Interviewer: The target is a nuclease from a Gammaproteobacteria bacterium: MLAKSIYKIEAVKNIYSGDDLILLLDLGHDGLYRLTRCRLVGVDAPSTFNNDNEEAINLKNFVSKALNSSSDAYVEVSSYLNNSWLVTLYTKDKETQAYISLNQVLINNGYVFNKRPR

The starting minibinder is: SREARRKAKEMIEALERLDAWIEEQVKAYGKSAEMAERLKKSVFFRSLAYQAAGNSDAEEFERMAKEYVLEVLSQ

Designer: Every structure and binding outcome here is a computer prediction, not a measurement.

Interviewer: Would you keep or drop a design with the binder edits R5->H and K41->P?

Designer: Drop it; predicted binding suffers badly. In the first helix, H5 still hydrogen-bonds to target E55, but gives up arginine's salt bridge there and a backbone hydrogen bond to target N109. K41 only grazes target S69, yet proline may distort the second helix. Either edit could be responsible.

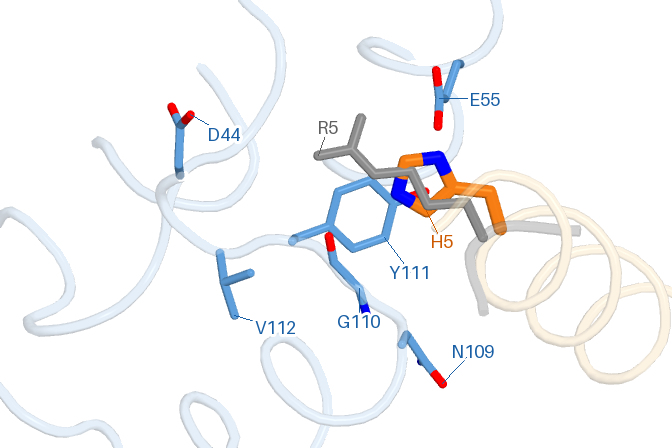
R5->H near target E55, N109, G110 and Y111, with the old side chain gray, the new one orange and target residues blue. Dashes in these pictures mark polar contacts in a single prediction; some don't hold up in repeat predictions, and the text doesn't count them.

Interviewer: Does A49->P leave affinity intact?

Designer: No, predicted affinity drops sharply. A49 only brushes target I100, and with proline the binder has no reliable placement. Proline cannot donate a backbone hydrogen bond, so it probably disrupts the second helix.

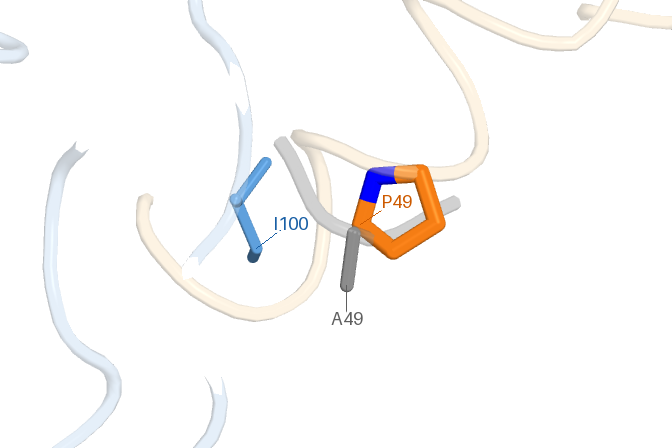
A49->P near target I100, with the variant overlaid on the earlier design's pose.

Interviewer: Does R5->G with D19->L retain, exceed or fall short of the baseline's binding?

Designer: It falls far short in the prediction, with no trustworthy pose. The edits remove the charges that pair binder R5 with target E55 and binder D19 with target K65. Glycine may also loosen the first helix.

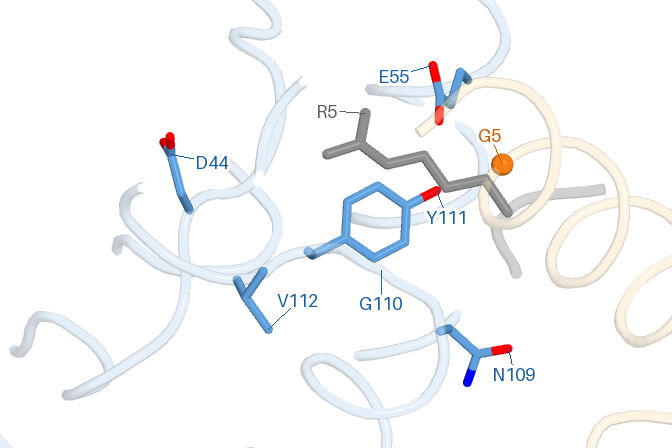
R5->G near target E55, G110 and Y111.

Interviewer: Is A8->M with K41->R bad news for binding?

Designer: No, it's good news in the prediction, and becomes the baseline. Binder A8 touches only target N109, while methionine also reaches F62, plausibly adding hydrophobic packing. R41 settles against target S69. The pair gains even though binder R5 loses its backbone bond to target N109 and binder L48 leaves target I100.

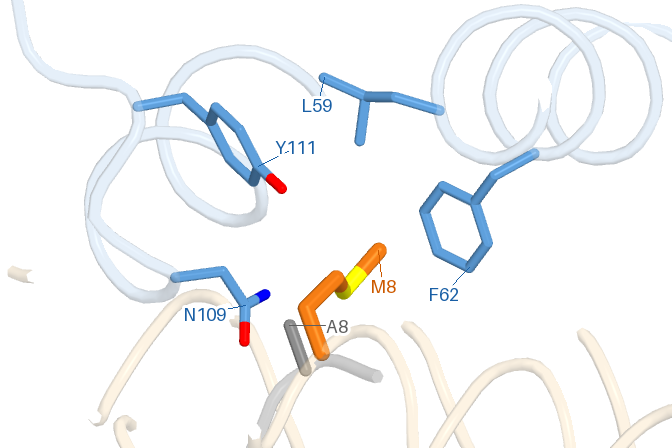
A8->M near target L59, F62, N109 and Y111.

Interviewer: Does Q51->F cost us anything?

Designer: Yes, much of the predicted binding. In the second helix, phenylalanine keeps the packing on target V105 and the backbone bond to N108, but merely rests against N109, which glutamine hydrogen-bonds to. This spot seems to favor a polar partner.

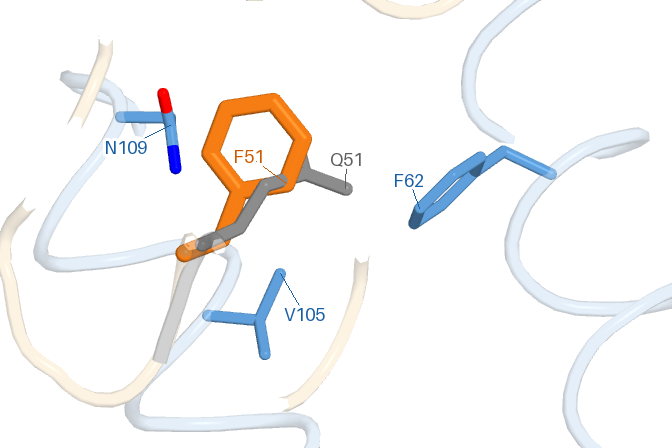
Q51->F near target F62, V105 and N109.

Interviewer: Will the target be bound less tightly after D19->A and F44->R?

Designer: Yes, far less tightly, as modelled. Binder F44 lies against a target helix at F62, K65, A66 and S69; arginine finds no stable contact there, perhaps repelled by K65. Alanine also gives up D19's salt bridge to that lysine. A new bridge from binder R38 to target E95 doesn't compensate.

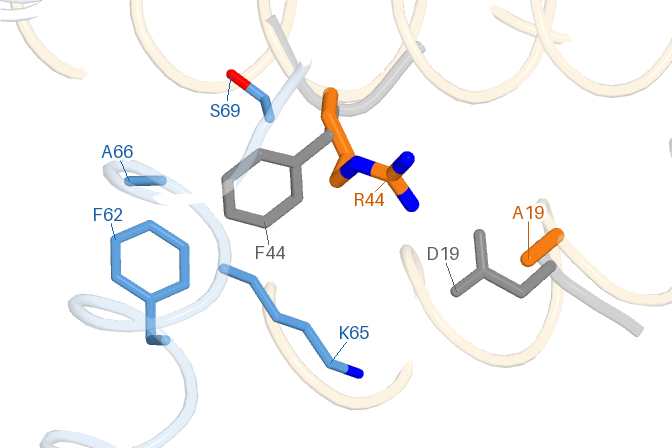
F44->R and D19->A near target F62, K65, A66 and S69.

Interviewer: Would you keep or drop F44->H with Q51->L?

Designer: Drop it; predicted binding suffers. Of phenylalanine's target partners, the smaller, more polar H44 retains only K65. L51 packs on target F62 and V105, but the hydrogen bonds to N108 and N109 disappear, including one from binder A52. Both edits may contribute.

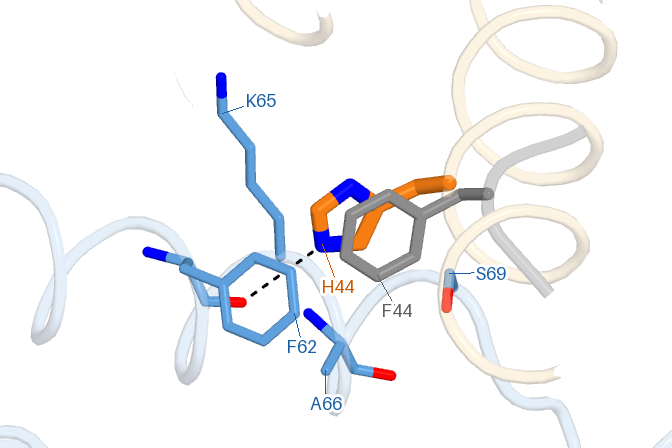
F44->H near target F62, K65, A66 and S69.

Interviewer: Does G54->Q leave affinity intact?

Designer: Yes, predicted affinity is about the same, and the baseline stays. Either residue in this binder loop just skims target N108, so the added side chain seems to have little to do.

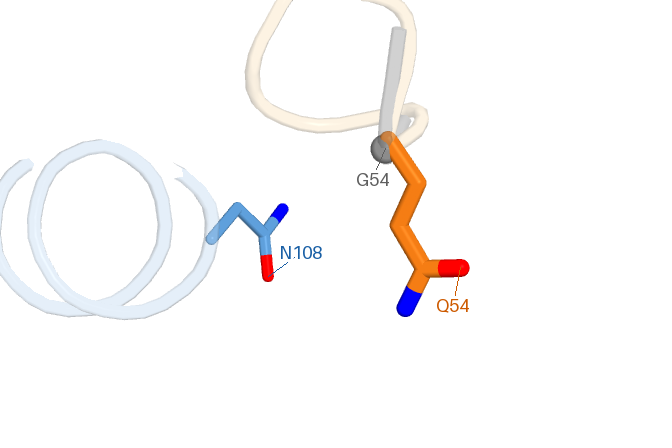
G54->Q near target N108.

Interviewer: How does F45->L compare with the baseline?

Designer: It exceeds the baseline's predicted binding and replaces it. In the second helix, phenylalanine contacts target K92, D93 and I100. Leucine turns to S69 and S70 instead, and binder A49 now packs on target I100. A flexible aliphatic chain may fit here more easily than a rigid ring.

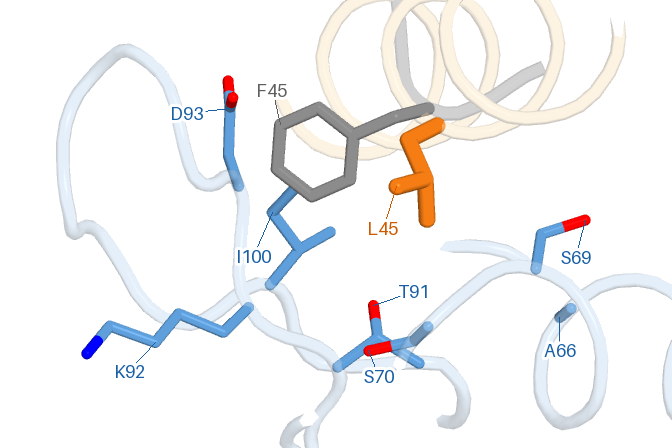
F45->L near target S69, S70, K92, D93 and I100.

Interviewer: Is L45->M with A52->V bad news?

Designer: No, predicted binding improves, and both edits join the baseline. M45 keeps target S69 and S70 while reaching the strand at T91, K92 and D93. V52 keeps alanine's backbone bond to target N108 and adds packing on I100, Q104 and V105. Binder S42 also gains a hydrogen bond to target E95. Fuller packing probably helps, though neither edit alone can take the credit.

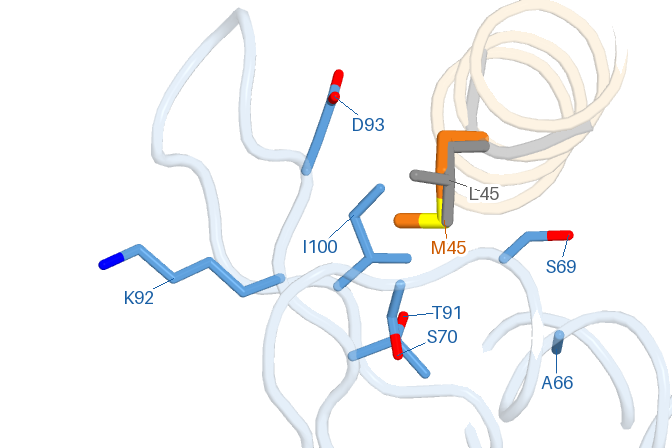
L45->M near target S69, S70, T91, K92 and D93.

Interviewer: Does R41->Q cost any binding?

Designer: No, predicted binding holds, so the baseline keeps R41. Glutamine leans on target S69 as arginine does, suggesting this contact needs no charge.

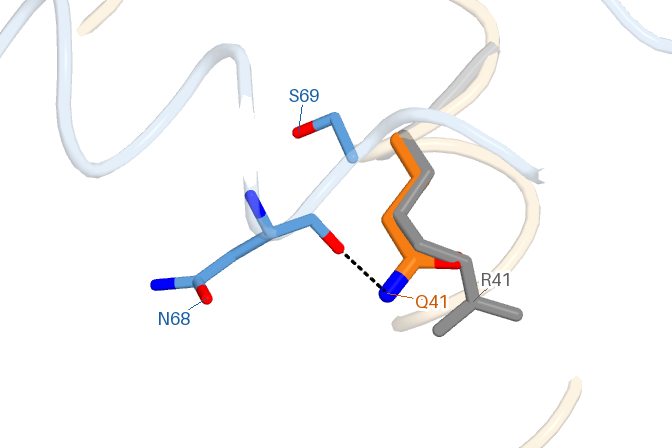
R41->Q near target N68 and S69.

Interviewer: Is the target held less tightly after R46->K?

Designer: No, about equally tightly in the prediction, and R46 stays. Both residues form a salt bridge from the second helix to target loop residue E95, so either positive charge appears to serve.

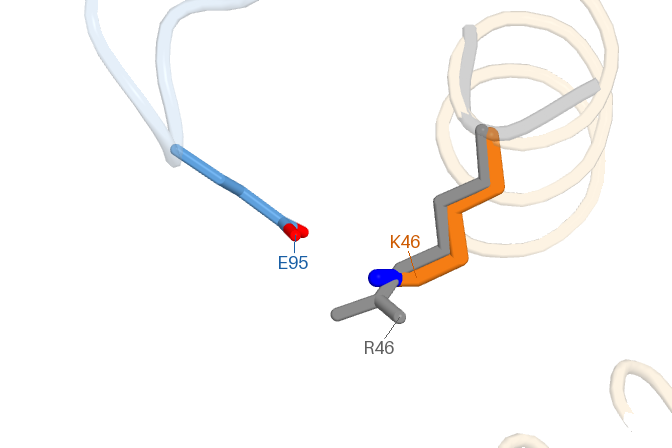
R46->K near target E95.

Interviewer: Keep or drop R5->H with F44->D?

Designer: Drop it; computed binding is far weaker. H5 again trades the salt bridge with target E55 for a hydrogen bond. D44 gains a salt bridge to target K65 and a hydrogen bond to S69, but abandons F62 and A66. New polar bonds apparently cannot cover the combined losses.

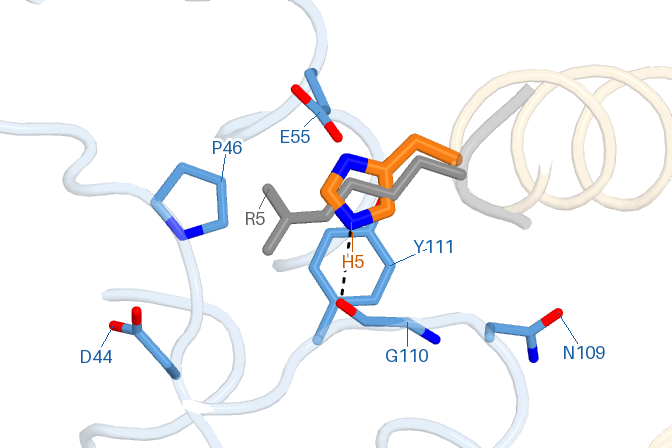
R5->H near target E55, G110 and Y111.

Interviewer: Does affinity stay intact with R5->I and V52->L?

Designer: No, predicted affinity drops. I5 packs on target E55 and Y111, but can make neither the salt bridge nor arginine's hydrogen bond to the backbone of target G110. L52 keeps valine's contacts, so position 5 is the likelier cause, though leucine's extra bulk could matter.

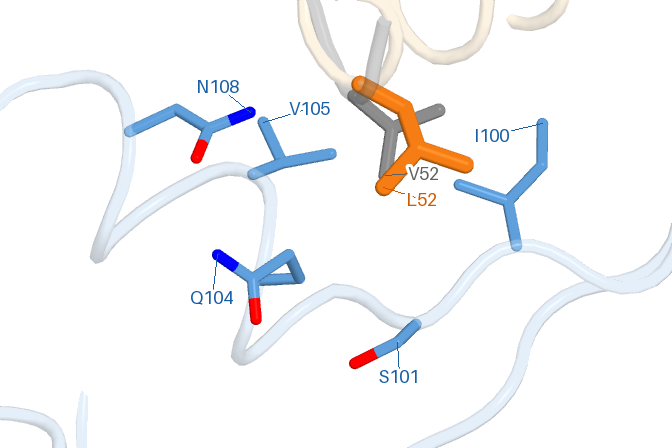
V52->L near target I100, Q104, V105 and N108.

Interviewer: Does A4->S retain, exceed or fall short of the baseline's binding?

Designer: It retains it in the prediction, and the baseline is unchanged. Both small side chains sit against target N109 from the first helix, and serine's hydroxyl adds no hydrogen bond to the target.

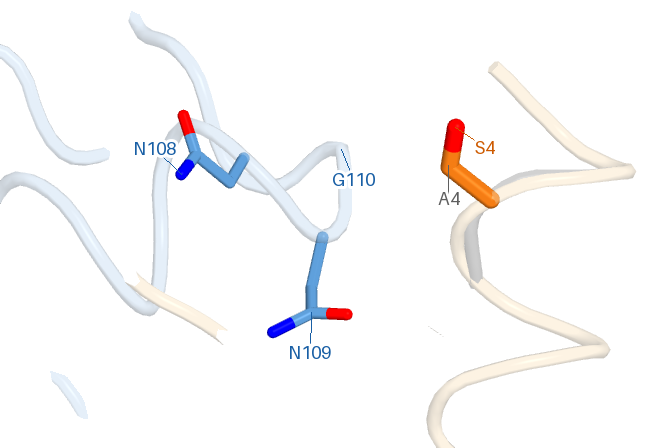
A4->S near target N108, N109 and G110.

Interviewer: Is M8->F with R41->K bad news?

Designer: Neither good nor bad, as predicted, so neither edit is carried forward. F8 adds target L59 and Y111 to methionine's F62 and N109, while K41 still lies on target S69. The contacts don't explain why the broader packing brings no gain.

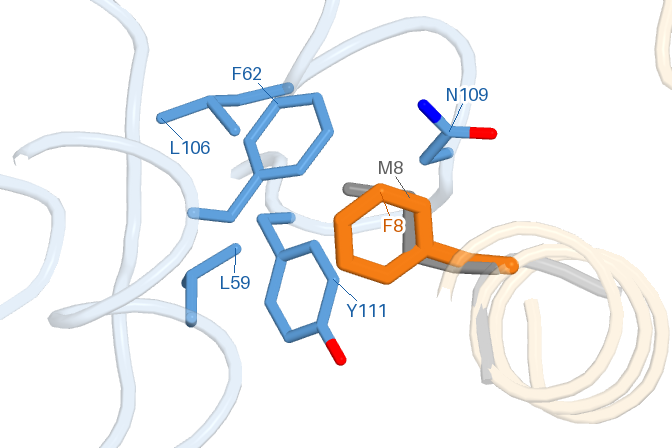
M8->F near target L59, F62, N109 and Y111.

Interviewer: Which design is best overall?

Designer: The one carrying A8->M, K41->R, F45->M and A52->V. It is predicted to bind far better than the start, with a confidently modelled interface. Its sequence is: SREARRKMKEMIEALERLDAWIEEQVKAYGKSAEMAERLKRSVFMRSLAYQVAGNSDAEEFERMAKEYVLEVLSQ

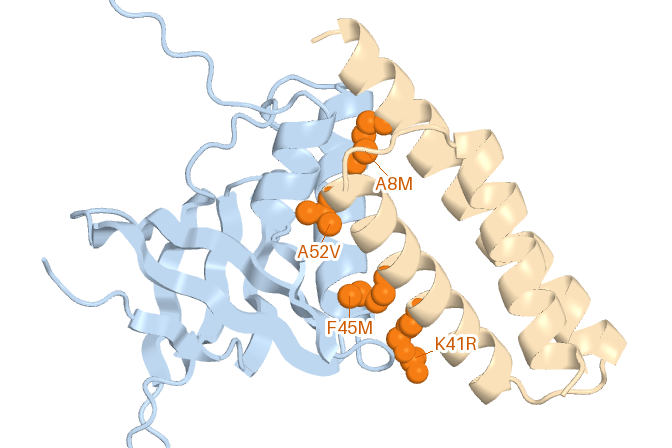
The final complex, with the target pale blue, the binder pale orange and side chains that differ from the start as orange spheres.

Interviewer: What does this target want from a binder?

Designer: The predictions favor hydrophobic packing bordered by matched polar groups. Binder F44 and L48, with methionine or phenylalanine at 8, cover target F62. A flexible M45 spans target S69 to D93, and V52 packs on target I100 and V105. Binder Q51 supplies a hydrogen bond to target N109. For charges, they favor arginine at 5 facing target E55, aspartate at 19 facing K65, and arginine or lysine at 46 facing E95. Positions 4, 41 and 54 tolerate modest swaps.

They disfavor proline in the second helix, hydrophobic replacements at 51, polar or charged residues at 44, and removing the charge at 5 or 19, although the evidence at 5, 19 and 44 comes only from paired edits.